# Fitting a minibinder to a bacterial tyrosine phosphatase

How do you grip a surface that is both oily and acidic? Hydrocarbon gains from being covered, while a carboxylate pays for losing its water unless it is offered a partner. That was the problem at this site on a bacterial protein tyrosine phosphatase, where two helices and their neighboring loops set nonpolar side chains among glutamates and an aspartate.

Our target sequence: MYREQLLFVCSRNQWRSPTAAALFDNSERYIAKSAGTSDSARIKITPGLINWADRIFVMEKRHTAILQRNYPDLIEGKSVIVLHISDDYQYQDPELIEILESRLAEYLE

The starting minibinder, 88 residues long: QQPARSSARFFLADFYIRNGENYIQKALQEPNRRTARRKLQAFLRLVERSIERVEQARGRIDPREYRRYMRELRRLQREVERALREVQ

Structure prediction before any mutation:
Amino acid sequence: MYREQLLFVCSRNQWRSPTAAALFDNSERYIAKSAGTSDSARIKITPGLINWADRIFVMEKRHTAILQRNYPDLIEGKSVIVLHISDDYQYQDPELIEILESRLAEYLE
Amino acid sequence: QQPARSSARFFLADFYIRNGENYIQKALQEPNRRTARRKLQAFLRLVERSIERVEQARGRIDPREYRRYMRELRRLQREVERALREVQ
Repeated sequence: MYREQLLFVCSRNQWRSPTAAALFDNSERYIAKSAGTSDSARIKITPGLINWADRIFVMEKRHTAILQRNYPDLIEGKSVIVLHISDDYQYQDPELIEILESRLAEYLE
Repeated sequence: QQPARSSARFFLADFYIRNGENYIQKALQEPNRRTARRKLQAFLRLVERSIERVEQARGRIDPREYRRYMRELRRLQREVERALREVQ
């Protein structure tokens, strides 16, 4: 029973991407993980995480640029989607969840 | 085709049901009343949207699953509304 593997990426992996991943904790259709692009990220992105993901969702366009710069061969064949969610929210803020739910609806139906 | 009763459609409802009490308790412990009210209002909107999705799926999902989701989400809705009255 295959579940699609989603990777959510922001800078420090403190608020936005861990919140996005947490939404799928009870999903039978998706498995989600999160990571950050910063050297100081709580969970730093790795080639293993990129390879694991079926689709990658980044919070800002600049995160895509960082992934392309640091992992060009791994990213070339990957679906990378930008959610355009600013760094204005803390972990599991209901307002952040509202935006995530709305933006993800276009891609996960 | 599998009926639209797959948990993929309602995994957000499951998330809210599992975590809702914790969200409410954290909001009630928030020292800033305006912040507490704003967070509870946002959470109420999330619960209400989940109720709408479950209602729209009536007739397309297992009736026992429909009744369970409606019961649990409406209970959560009442808890959030009660908490909102407490922070006014």

Every structure and binding effect here was predicted by computation, and none was measured in a laboratory. The binder faced the site with its first two helices. At each step, a script made one mutation in the best design so far, which I'll call the parent.

## R18K

We began on the binder's first helix, where R18 hydrogen-bonded to target N26. In the prediction, R18K rendered the binder stickier toward the target, and it became the parent.

The lysine made no steady target contact, but over on the second helix, binder K39 gained a salt bridge to target E95. The arginine's hydrogen bond was apparently dispensable, although the local contacts did not explain the gain.

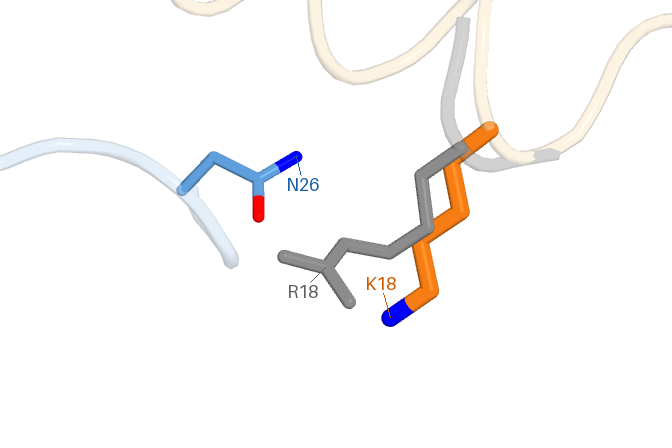
R18K near target N26, with the old side chain in gray, the new one in orange and the target in blue. Throughout, dashed lines are the polar contacts of just the one model drawn; the text follows the consensus of the predictions, so the two can differ.

## L46H

On the second helix, binder L46 rested against target I97 and E98. Judged against the parent, L46H conferred greatly diminished predicted binding, and the leucine stayed.

The variant could not be placed on the target with confidence. A flat, polar imidazole was probably a poor substitute for hydrocarbon beside I97.

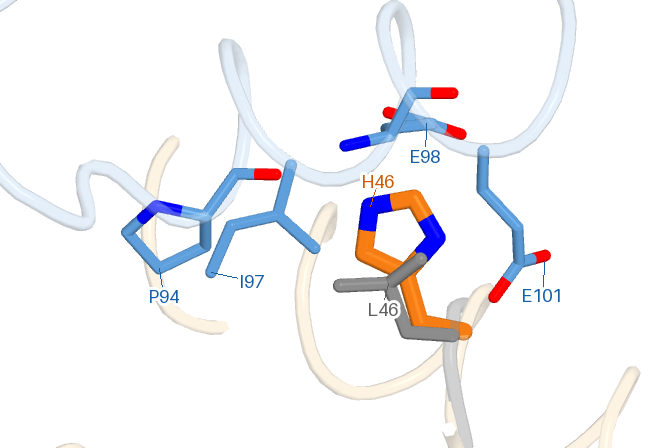
L46H laid onto the earlier design's pose, with target P94, I97, E98 and E101.

## F11I

Back on the first helix, F11 lay across target L23, F24, N26 and S27. F11I was expected to weaken the complex severely, and it was dropped.

Again, no reliable binding geometry emerged. Both side chains are hydrophobic, so I would infer that this spot needed the breadth and reach of the ring.

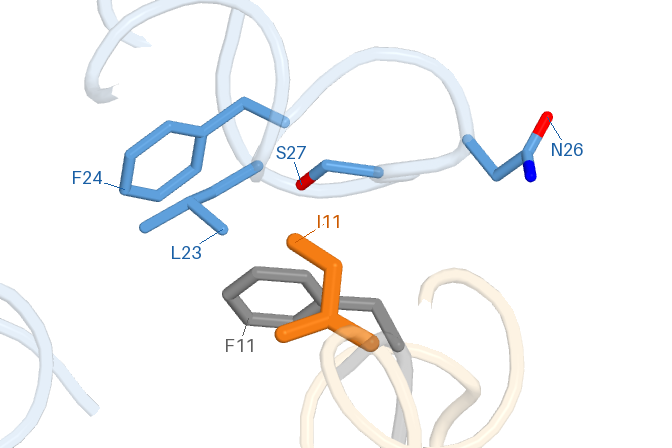
F11I beside target L23, F24, N26 and S27.

## K39H

Now consider binder K39, which formed salt bridges with target D93 and E95. In terms of predicted binding, K39H made the binder far inferior to the parent, so it was set aside.

Histidine hydrogen-bonded to D93 and touched D93, P94 and E95, while binder Y23 picked up P94. But both salt bridges were gone. A mostly neutral ring probably could not satisfy two carboxylates as lysine had.

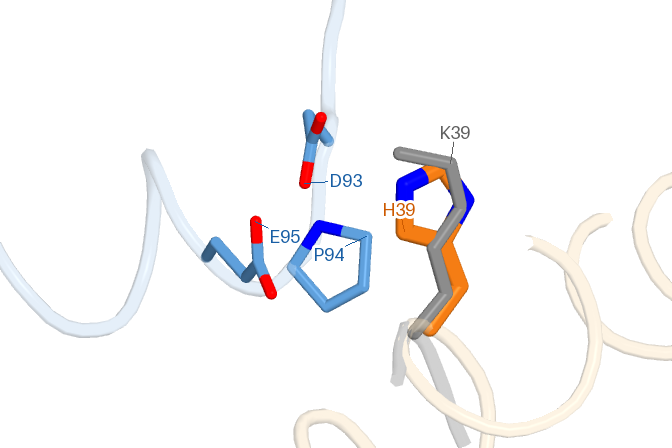
K39H with target D93, P94 and E95.

## F15Y

One turn along from F11, binder F15 covered target A22 and L23. In the model, F15Y rendered the binder much less sticky, and phenylalanine was retained.

The bound arrangement was too uncertain to interpret. The only addition was a hydroxyl, which may have been crowded or stranded without a partner against this nonpolar patch.

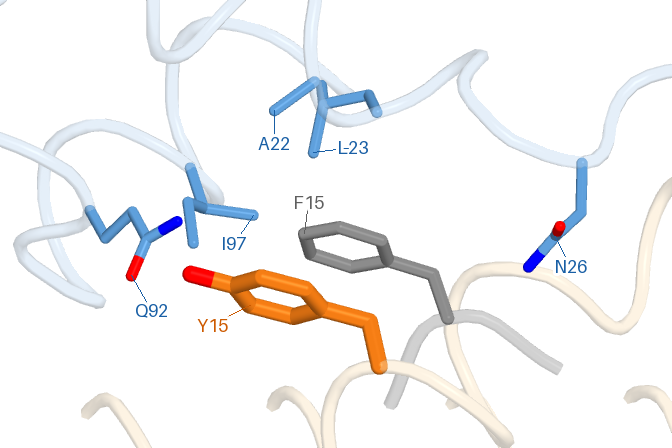
F15Y among target A22, L23, N26, Q92 and I97.

## A8I

Binder A8, early in the first helix, had touched target R29 at the outset but had no steady contact in the parent. Against that parent, A8I conferred sharply reduced predicted binding and was discarded.

Isoleucine found no partner either, and the contacts around it shifted. Binder F11 and D14 lost target N26, and Y16 lost its packing on I97, while F15 gained I97 and Y23 gained P94. Perhaps a branched, oily group beside a polar loop unsettled the seating of the helix.

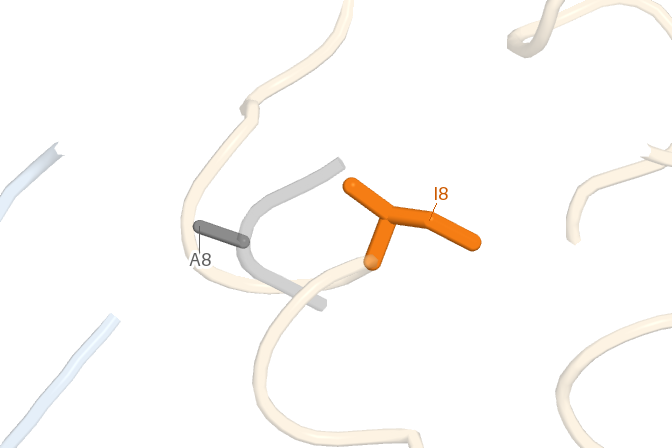
A8I, with the old binder laid onto the new pose and no target residue close enough to draw.

## L46N

We returned to binder L46 and its contacts with target I97 and E98. L46N was expected to weaken the complex, and the parent stood.

Asparagine traded that packing for a hydrogen bond to the backbone of target P94. Binder F15 gained Q92 and I97, but K39 lost its bridge to E95. The hydrogen bond may explain why this cost less than histidine, yet it apparently could not replace leucine's nonpolar cover.

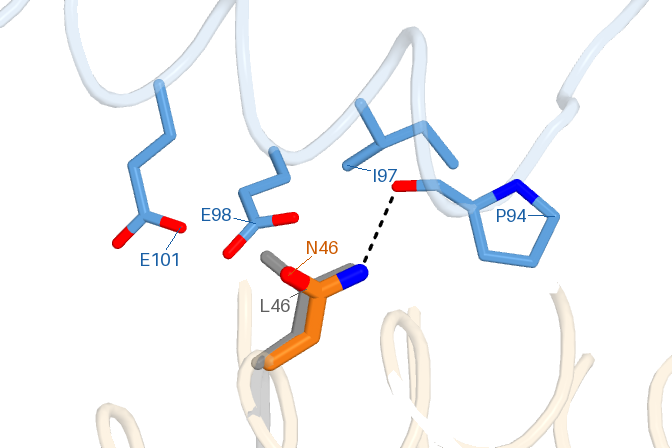
L46N with target P94, I97, E98 and E101.

## L12I

Binder L12, on the first helix, sat between target L23 and E101. For predicted binding, L12I left the binder well below the parent, and it went no further.

The isomer touched A22, L23 and I97 but let go of E101. Binder F15 gained Q92 and L46 gained P94, whereas F11 lost L23, and both F11 and D14 lost N26. Moving the branch toward the backbone seemed enough to disturb the neighbors' fit.

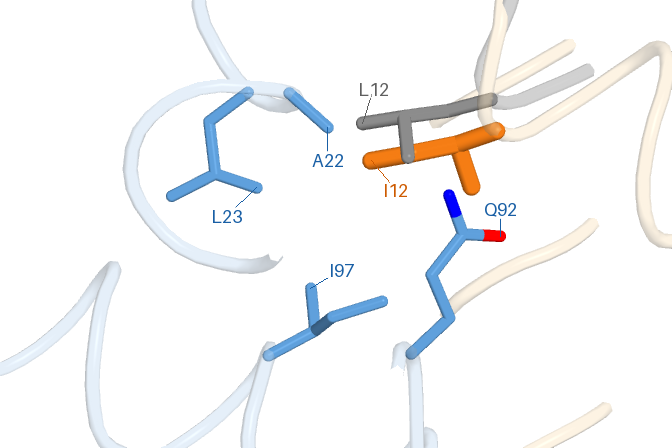
L12I, with the old binder laid onto the new pose, beside target A22, L23, Q92 and I97.

## A8D

Binder A8 still had no steady partner on the target. A8D rendered the binder stickier in the prediction, and it joined R18K in the parent.

Aspartate nestled against target E28 and R29 and hydrogen-bonded to their backbone. Notice that this put it near the like charge of E28. The backbone bonds, which neither alanine's nor isoleucine's side chain could offer, probably outweighed the repulsion.

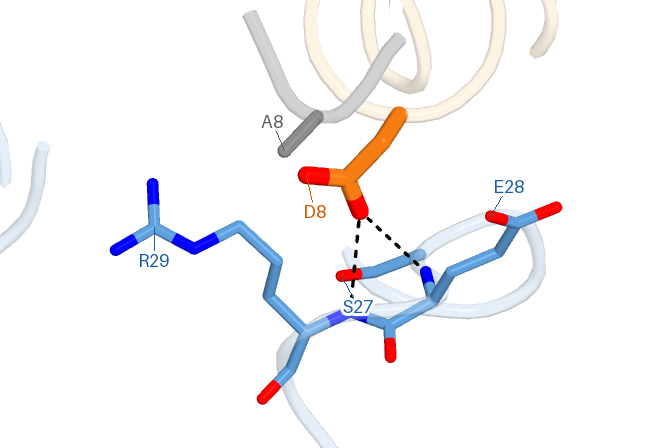
A8D beside target S27, E28 and R29.

## L46S

In this parent, binder L46 still leaned on target I97 and E98. Judged against it, L46S conferred much poorer predicted binding and was not kept.

Serine only grazed E98 and E101, and binder F15's added contact with I97 did not make up the difference. Three polar replacements of different sizes had now fallen short, suggesting a need for hydrophobic bulk here.

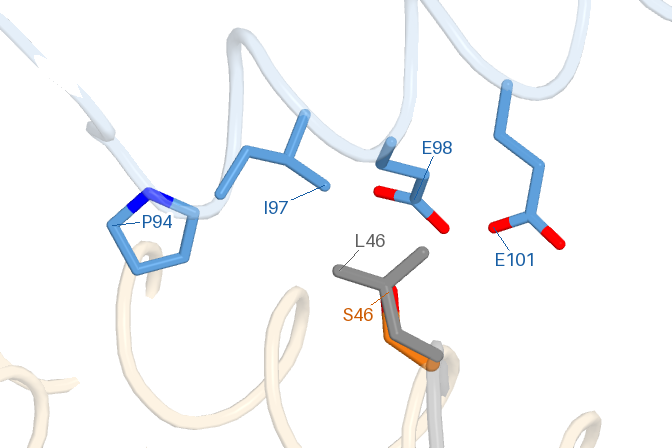
L46S with target P94, I97, E98 and E101.

## Y16F

Y16, on the binder's first helix, did two jobs: it packed against target I97 and hydrogen-bonded to E101. Y16F was expected to loosen the complex, so tyrosine remained.

The ring held on to I97, and binder L46 gained P94, but the bond to E101 vanished. Compare position 15, where adding a hydroxyl was disfavored. Here the hydroxyl had a carboxylate waiting for it, which likely made it worth having.

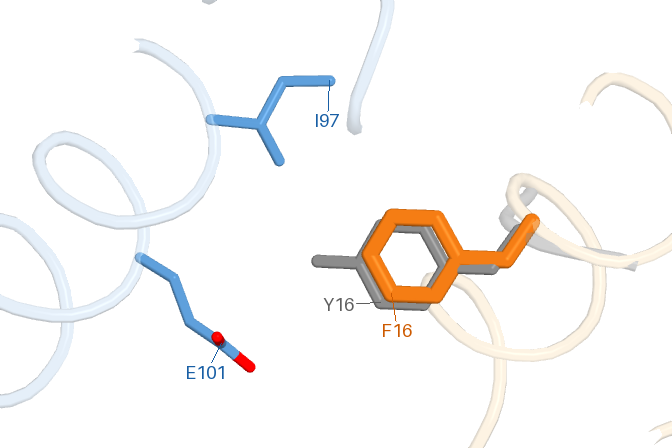
Y16F with target I97 and E101.

## K39I

We came back to binder K39 and its two acidic partners, target D93 and E95. In terms of modelled binding, K39I made the binder far inferior to the parent, and it was rejected.

Isoleucine touched just P94, which binder L46 also picked up. As with histidine, both salt bridges disappeared, pointing to positive charge as lysine's main contribution.

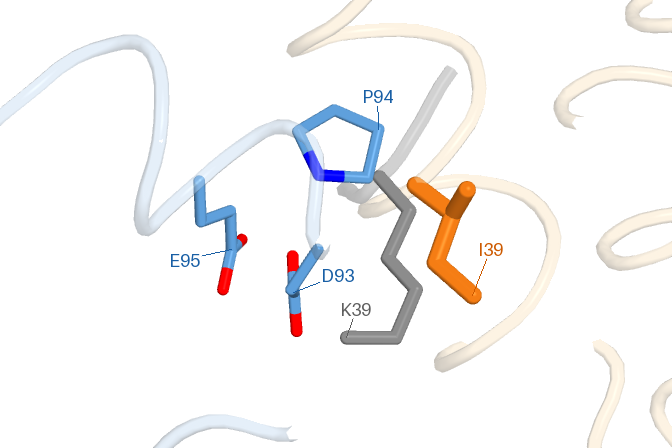
K39I with target D93, P94 and E95.

## L12Y

Binder L12 was still in contact with target L23 and E101. L12Y rendered the binder far less sticky in the model, and leucine stayed.

Tyrosine kept both partners, while binder F11 gained target Y30 and K39 lost its bridge to E95. Those changes hardly explained so large a drop. Taken with isoleucine, the result suggested a space particular about shape.

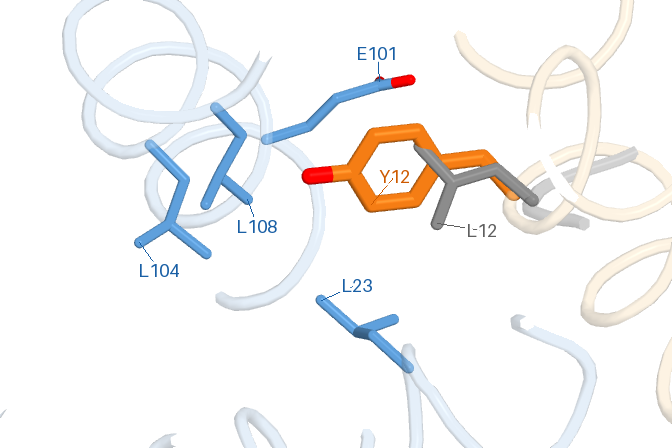
L12Y among target L23, E101, L104 and L108.

## Y23I

Farther along the first helix, binder Y23 hydrogen-bonded to target Q92 and packed against Q92 and I97. Judged against the parent, Y23I conferred greatly improved predicted binding, and it was carried forward with R18K and A8D.

Isoleucine gave up those contacts and settled on target P94. Meanwhile, binder F15 reached Q92 and I97, and K39 packed against D93. My reading is that the smaller side chain suited the proline's nonpolar ring and let its neighbors close in.

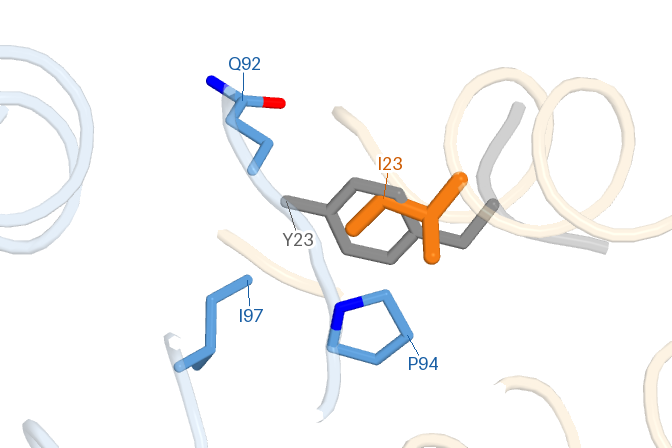
Y23I with target Q92, P94 and I97.

## S7A

Near the start of the first helix, binder S7 just brushed target E28. S7A was expected to leave the complex essentially unchanged, and the parent was kept.

Alanine made no steady contact, so serine's glancing touch had probably contributed little.

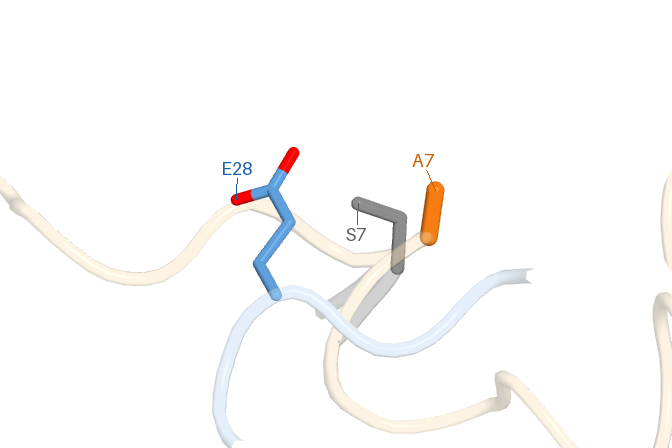
S7A near target E28.

## P3Y

Binder P3 lay in the N-terminal loop, without a steady target contact. In predicted binding, P3Y left the binder roughly on par with the parent, and it was not adopted.

Tyrosine found no partner either, presumably because this position lay outside the interface.

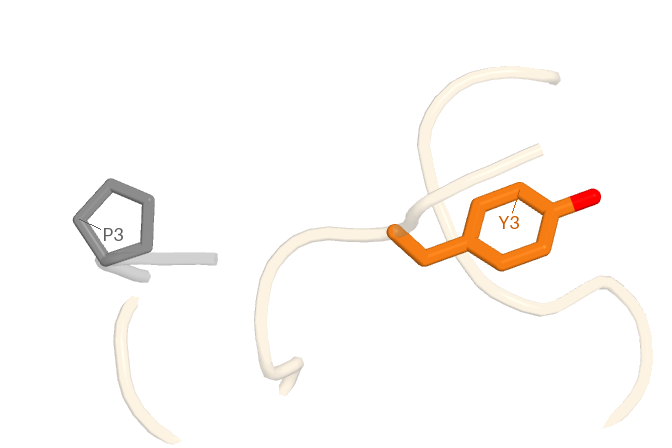
P3Y, with the old binder laid onto the new pose and no target residue near enough to show.

## R18K/A8D/Y23I

The best design overall carried these three mutations. Its predicted binding was far better than the starting design's, and its interface was modelled with confidence.

The final sequence: QQPARSSDRFFLADFYIKNGENIIQKALQEPNRRTARRKLQAFLRLVERSIERVEQARGRIDPREYRRYMRELRRLQREVERALREVQ

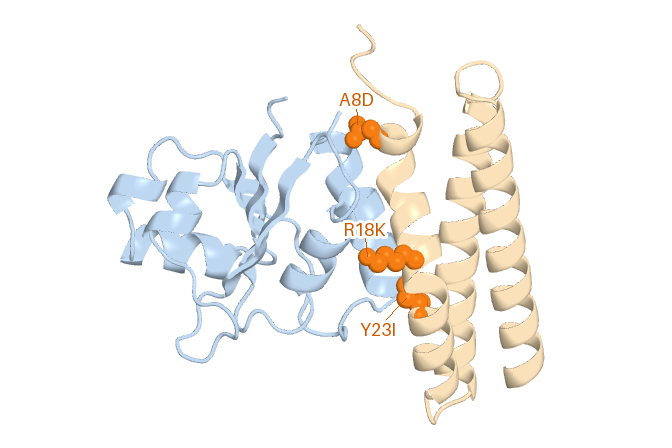
The whole final complex, with the target in pale blue, the binder in pale orange and the side chains that differ from the start as orange spheres.

## What this target wants

So, what did the predictions favor? First, closely fitted hydrophobic side chains: binder F11, L12 and F15 around target L23, L46 against the stretch from P94 to E98, and a compact isoleucine at binder position 23 on P94.

Second, they favored polar groups with well-placed partners: binder K39 between target D93 and E95, Y16's hydroxyl on E101, and D8 on the backbone of E28 and R29. Binder R38, R45 and R53 also paired with target E95, E98 and E101, respectively, though no step tested them. Lysine was preferred to arginine at binder position 18, while the changes at 3 and 7 mattered little.

The predictions argued against polar residues at binder position 46, losing the charge at 39, isoleucine at 8, and reshaping 11, 12 or 15, even conservatively. They favored covering the target's hydrocarbon snugly while supplying positive charges or hydrogen-bond donors to the acids around it.